# Side-chain swaps in a minibinder against a PPOX class enzyme

The target was a PPOX class probable F420-dependent enzyme from Nocardiopsaceae: MADVAFELTPRLRQRVDTERILWLSTASPSGQPAPRPVWFIWDGEAFVVYTFPASAKVAHIRANPKVAVHFNADFSGEEVDVLSGLAEVVTDPRPPSDVPAYREKYEPLVPEIGLTMAQVDEFYSVSVRVTPHRVWDVG

The starting design was a 74-residue minibinder: MSEFAKSPEGRRLFALLVDRLQRNHGLTEEEVKEIFLEIVEKYKALLDYLAKNSSAVFDIEDIADWIDATLKSQ

Co-folded model of the target and the binder:
Amino acid sequence: MADVAFELTPRLRQRVDTERILWLSTASPSGQPAPRPVWFIWDGEAFVVYTFPASAKVAHIRANPKVAVHFNADFSGEEVDVLSGLAEVVTDPRPPSDVPAYREKYEPLVPEIGLTMAQVDEFYSVSVRVTPHRVWDVG
Amino acid sequence: MSEFAKSPEGRRLFALLVDRLQRNHGLTEEEVKEIFLEIVEKYKALLDYLAKNSSAVFDIEDIADWIDATLKSQ
């Protein structure tokens, strides 16, 4: 049986380019779901999320790589996009400032939160790569 | 005194640092206070922003854990 290739829906294709925030849900060691909004880019195959190396989401993913991601729904709850996937932690990644798609998307926002891009590189020294394998039809 | 240091987020960061740094590094509360004040000065713009605006992307708990981990690497 041939593997079924994962494809983004047309709505998801647009949202990965335009949405600022992705929700990443990980599970704690006790199985407690832990959703968290994150900055992200789509690299053509996976969501790439930069984060602090000692963050809870990194520890969760190292123990259990099964994750979900979703975008904010609209007010009516009708623009709902949820995906299941597997996450991996990448240590010593290219820094955020060296990734053109990440820099173009987020560098304009960095001063608004009181940082420089160099400080973002210092804090966000690991990345999480989420490879989705299922789009949920949740209504 | 910094706006952040007086804010609820500043008090939360200090409490998190006391918990982590006393437990993991054996520091006194006074030593933790010195570190806290250095961090508040070094990252003034970010922390003043967080005192006025919640940001889920830059979480105070992640900052505390980052400081704790940085001390372990010394």

All structures and effects on binding described here were computed, not measured.

The target's site was largely hydrophobic, with Trp39, Phe52, Leu115 and Tyr124 in loops and Ile113 and Phe123 in helices, next to acidic Glu112 and Glu122. The binder met it with helix 2, helix 3 and the loop between them. Each mutant was made from, and compared with, the best design so far, called the incumbent.

## A45P

Swapping Ala45 in helix 2 for proline was computed to be unfavorable. Alanine had rested against target Gly114, whereas the mutant could not be placed reliably. Proline can strain a helix, which this sequence may have tolerated poorly.

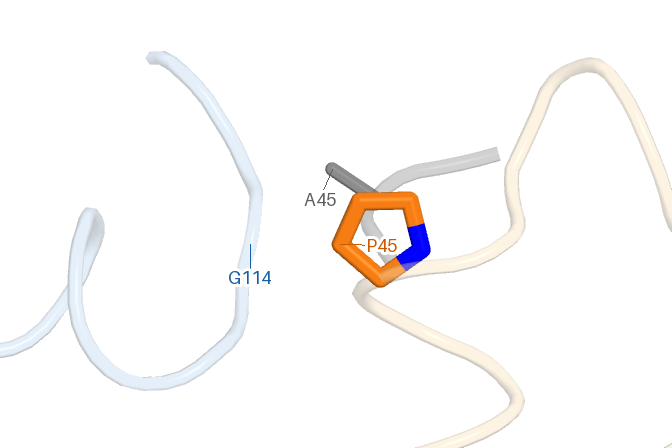
A45P beside target Gly114, with the old side chain gray, the new one orange and target residues blue. Throughout, dashed lines are the polar contacts of just the one model drawn; only those that persist from model to model count as bonds in the text.

## A56S

Predicted affinity rose with the loop swap A56S, which gave a new incumbent. Alanine had touched target Pro37, while serine found no stable partner. Binder Phe58, however, gained contacts with target Trp39 and Phe123, so the benefit may have been indirect.

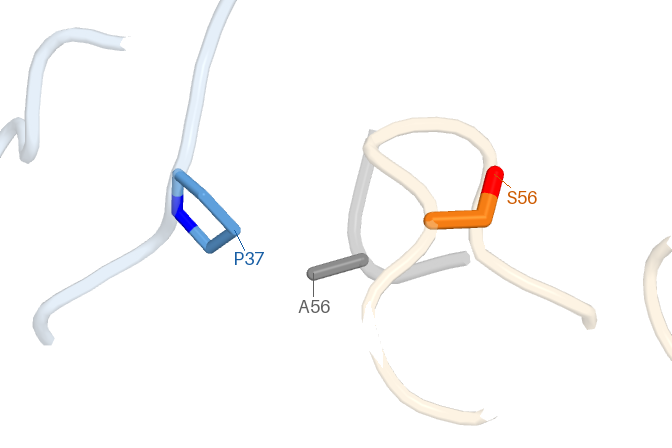
A56S beside target Pro37.

## F58Y

The loop swap F58Y brought a large predicted loss. Phenylalanine had nestled among target Trp39, Phe52, Ile113, Leu115, Phe123 and Tyr124, but the mutant had no dependable binding mode. These greasy surroundings probably suited the added hydroxyl poorly.

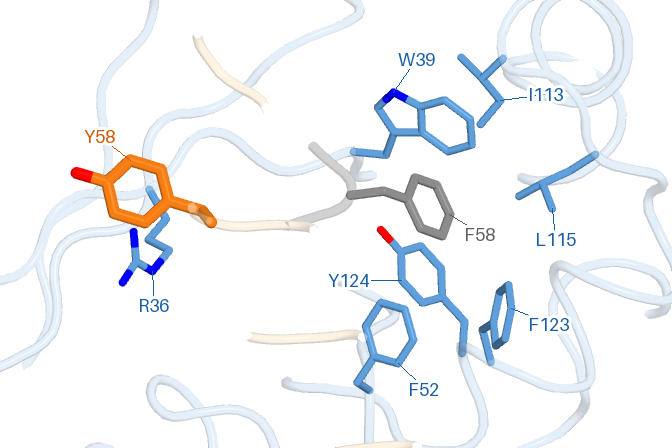
F58Y overlaid on the earlier pose, among target Trp39, Phe52, Ile113 and Leu115.

## L46A

L46A, in helix 2, was predicted to boost binding and was kept. Alanine preserved leucine's contact with target Leu115, touched target Gly114 and restored a backbone-to-backbone hydrogen bond with it that the starting design had made. A smaller side chain may have let the helix sit closer, outweighing binder Phe58's lost contacts with target Trp39, Phe123 and Tyr124.

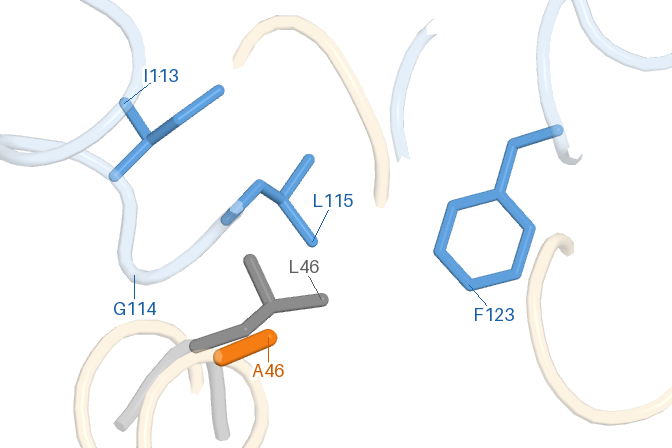
L46A near target Ile113, Gly114, Leu115 and Phe123.

## D62W

With D62W in helix 3, predicted affinity fell steeply. Aspartate had lain against target Phe52, and no convincing complex emerged with tryptophan. Despite that aromatic neighbor, the position may have lacked room for a large ring.

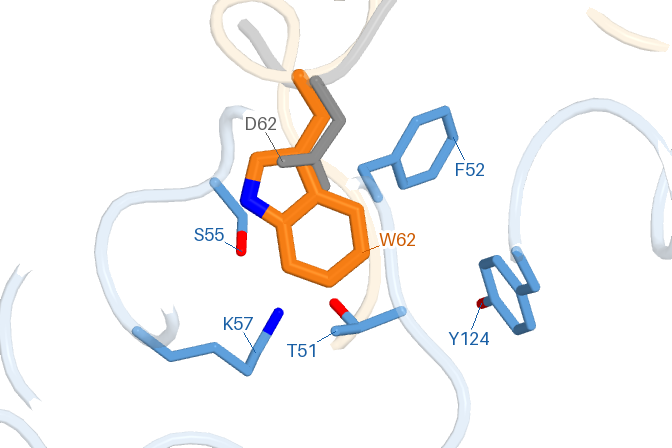
D62W overlaid on the earlier pose, near target Phe52, Ser55 and Lys57.

## A45P with Ser56 and Ala46 in place

On this incumbent, A45P was computed to be favorable and was carried forward. Proline touched target Gly114 just as alanine had, so the contacts did not explain the gain. The same swap had been unfavorable before A56S and L46A, showing that an effect can depend on the surrounding sequence.

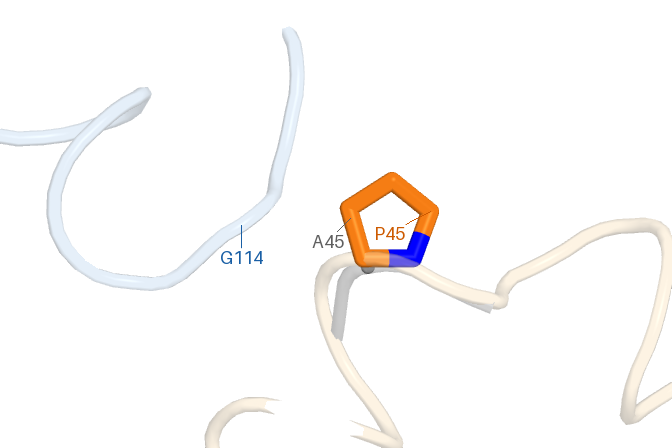
A45P next to target Gly114.

## D65N and W66H

Together, D65N and W66H in helix 3 increased predicted affinity, and both entered the incumbent. Binder residue 65 only grazed target Ala54 in either form. Histidine kept tryptophan's contacts with target Phe52, Glu122 and Phe123 and added a hydrogen bond to that glutamate. The bond was a plausible contributor, but neither swap was tested alone.

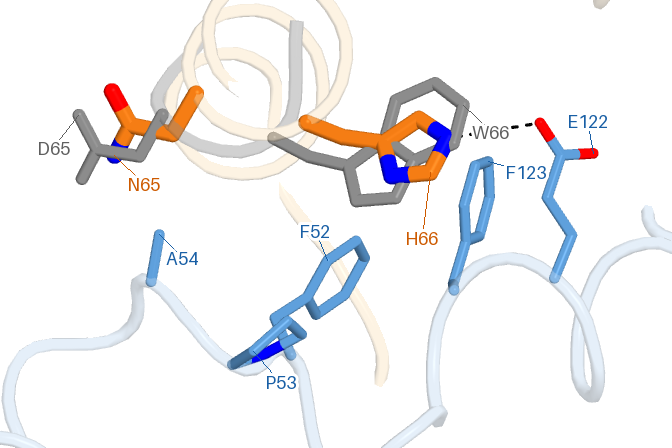
W66H and D65N near target Phe52, Ala54, Glu122 and Phe123.

## V57E and D62Y

Pairing V57E in the loop with D62Y was predicted to diminish binding greatly. Binder Val57 had touched target Trp39, Ile113 and Tyr124, with a backbone hydrogen bond to the last. The mutant lacked a reliable placement, perhaps because of charge in that hydrophobic patch, bulk beside target Phe52, or both.

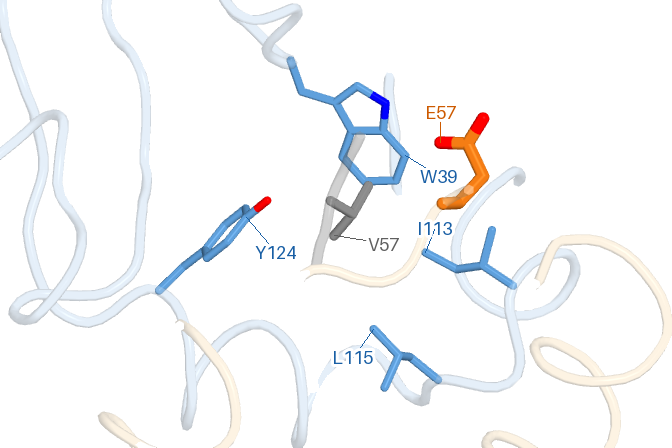
V57E overlaid on the earlier pose, near target Trp39, Ile113, Leu115 and Tyr124.

## V57P and F58Y

The double loop swap V57P and F58Y was computed to be strongly unfavorable. The binder shifted, leaving proline without a steady partner and tyrosine merely brushing target Ala34 and Arg36. The loop's hydrophobic contacts were gone. F58Y had been costly alone, so proline's share was unclear.

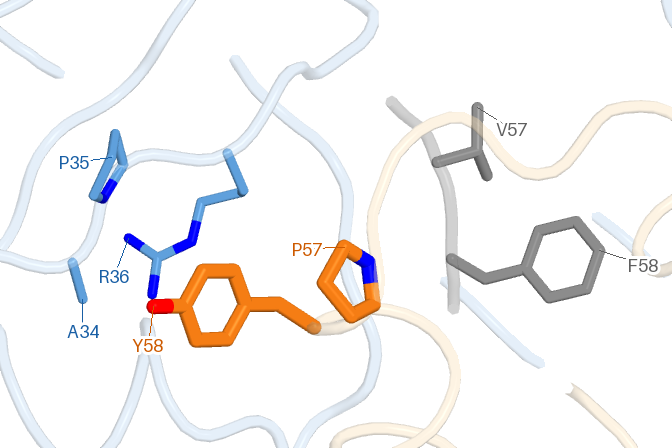
F58Y and V57P near target Ala34, Pro35 and Arg36, with the old binder overlaid on the new pose.

## V57M

Predicted affinity decreased sharply with V57M. Methionine retained valine's partners, but binder Phe58 left target Phe52, and target Glu122 lost its salt bridge to binder Lys42 and its hydrogen bond to binder Tyr43. New contacts from binder Ser56 and Asp62 did not compensate. The longer side chain may have nudged the interface out of alignment.

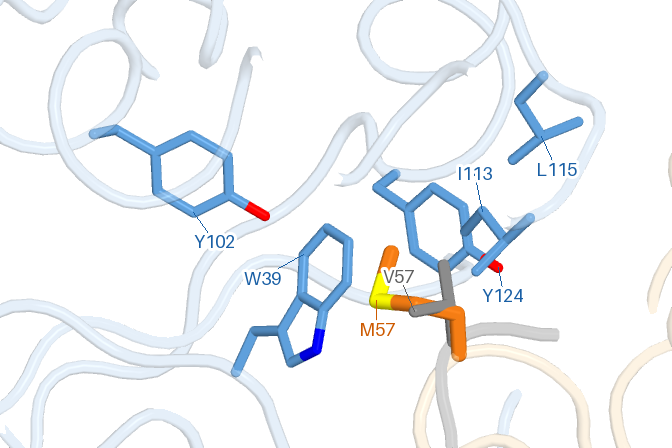
V57M among target Trp39, Ile113, Leu115 and Tyr124.

## K42A and Y43G

K42A with Y43G, both in helix 2, produced a large predicted loss. The swaps removed the side chains that bonded this helix to target Glu122, including the ring lying against target Gln119 and Phe123, and the binder's position became uncertain. Glycine may also have loosened the helix.

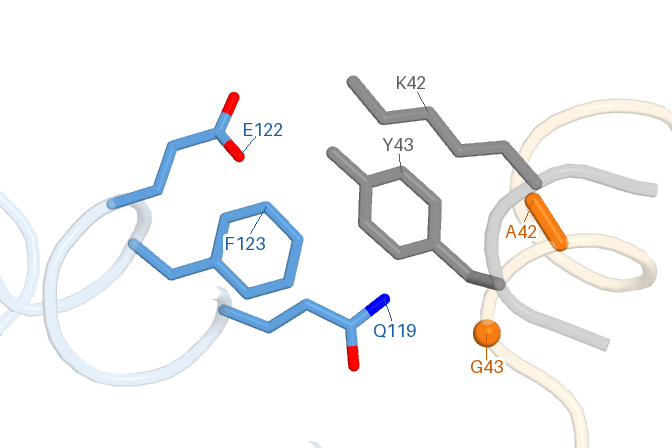
Y43G and K42A near target Gln119, Glu122 and Phe123.

## I63Y

In helix 3, I63Y was predicted to diminish binding substantially. Tyrosine kept isoleucine's contact with target Phe123 and also reached target Phe52. Although helix 3 gained further contacts, binder Lys42 lost its salt bridge, and the binder loop lost contacts with target Pro37 and Ile113. The ring seemed to fit only at the expense of other regions.

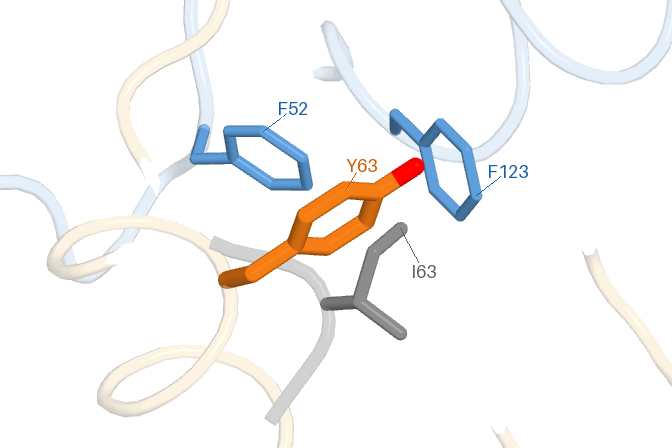
I63Y beside target Phe52 and Phe123.

## V57R and I63V

Combining V57R and I63V made predicted affinity fall markedly. No well-defined complex remained. Arginine put a long, charged side chain where valine had met hydrophobic target residues, while I63V trimmed the one facing target Phe123. Either could have contributed.

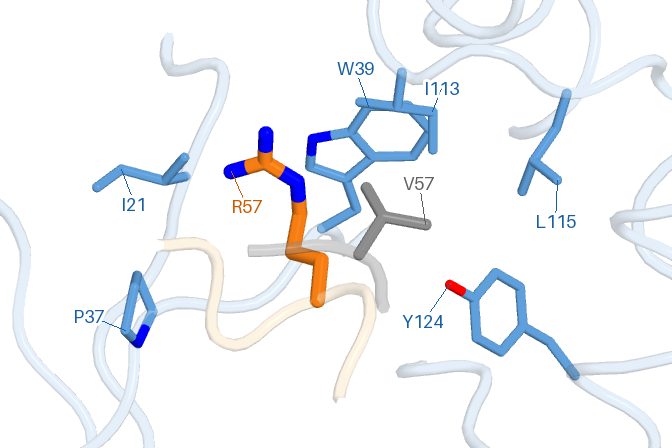
V57R near target Trp39, Ile113, Leu115 and Tyr124.

## Y43F

Y43F was computed to be highly unfavorable. The ring still met target Gln119 and Phe123, but without its hydroxyl it could not hydrogen-bond to target Glu122. Binder Lys42 and His66 also lost their bonds to that glutamate, suggesting that the hydroxyl helped organize a polar network.

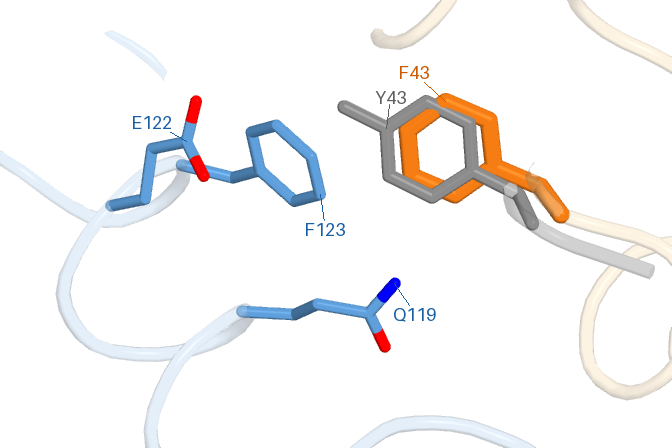
Y43F beside target Gln119, Glu122 and Phe123.

## A46E and F58V

A46E together with F58V gave a heavy predicted loss. The binder moved, and glutamate hydrogen-bonded to target Gln119 while giving up alanine's backbone bond to target Gly114. Valine held on to target Ile113 but not Phe52 or Leu115. Both a displaced helix and an underfilled hydrophobic patch were plausible causes.

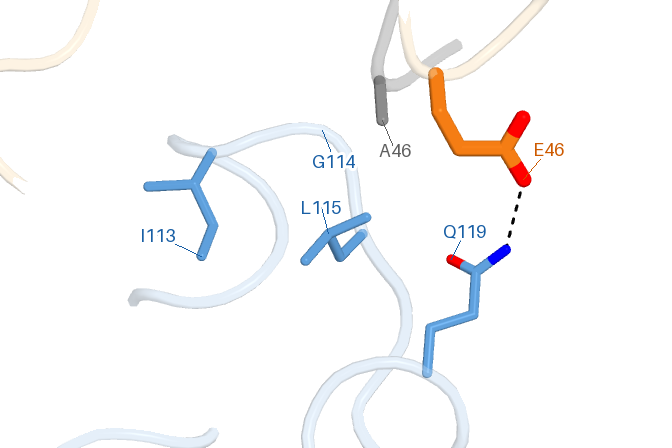
A46E near target Gly114, Leu115 and Gln119.

## H66Y

Predicted affinity decreased with H66Y. Tyrosine reproduced histidine's contacts, including the hydrogen bond to target Glu122, so the local partners offered no explanation. Farther away, binder Val57 no longer nestled against target Ile113 and Tyr124, which may have accounted for the loss.

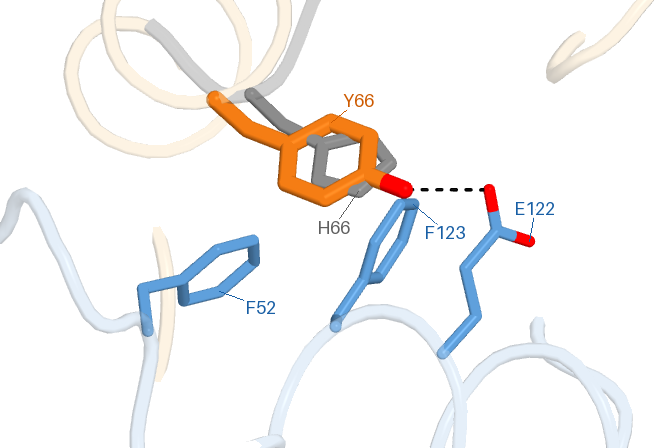
H66Y beside target Phe52, Glu122 and Phe123.

## S55M and D62Y

The mutant carrying S55M and D62Y showed a large predicted loss. Binder Ser55, in the loop, had only skimmed target Ile113, and binder Asp62 had touched target Phe52. The mutant had no trustworthy placement. This echoed the other bulky replacements of Asp62, although methionine's role was not isolated.

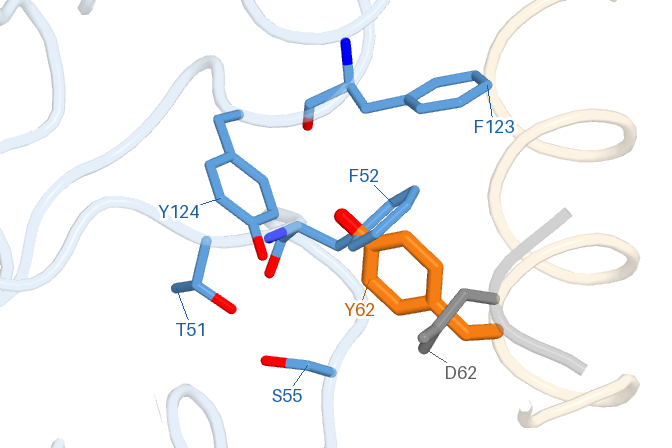
D62Y overlaid on the earlier pose, near target Phe52, Ser55 and Phe123.

## A46Q and D62L

A46Q plus D62L was predicted to diminish binding severely. The complex could not be modelled with confidence. Glutamine may have crowded the approach to target Gly114, and leucine may have been a poor substitute for a short, polar side chain beside target Phe52.

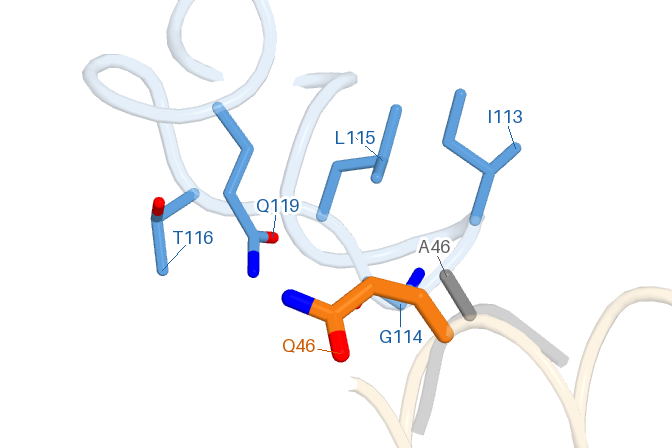
A46Q overlaid on the earlier pose, near target Gly114, Leu115 and Gln119.

## The final design: P45, A46, S56, N65 and H66 swaps combined

The best design carried A45P, L46A, A56S, D65N and W66H, a large predicted gain over the start, and its interface was modelled with confidence.

Its sequence was: MSEFAKSPEGRRLFALLVDRLQRNHGLTEEEVKEIFLEIVEKYKPALDYLAKNSSSVFDIEDIANHIDATLKSQ

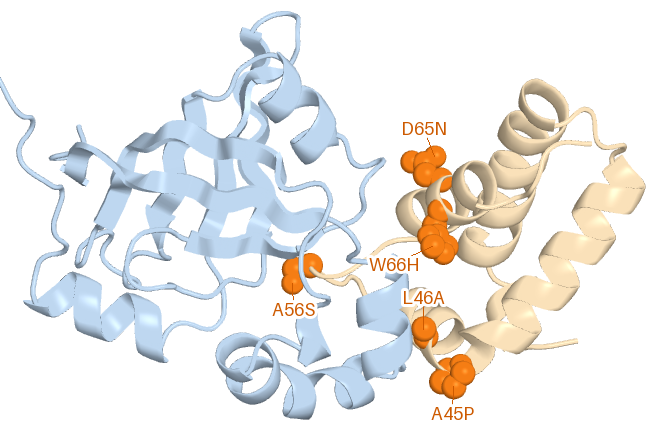
The final complex, with the target pale blue, the binder pale orange and side chains that differ from the start as orange spheres.

## What this target wants from a binder

The predictions favored a closely fitted hydrophobic binder loop, with compact Val57 against target Trp39, Ile113 and Tyr124, and Phe58 against target Phe52, Ile113 and Leu115. They also favored a polar network around target Glu122, supplied by the binder's Lys42 charge, Tyr43 hydroxyl and His66 ring. A small residue at binder position 46 suited the backbone hydrogen bond to target Gly114, and binder Ile63 suited target Phe123. Serine was preferred to alanine at binder position 56, while proline at 45 helped only in the later background.

The predictions disfavored a hydroxyl on binder Phe58, a longer side chain at 57, large rings at 62 or 63, tyrosine at 66 and removal of the Tyr43 hydroxyl. Charge at binder position 57 also fared poorly, though it was tested only in paired swaps. New contacts did not raise predicted affinity when they came at the cost of the network around target Glu122.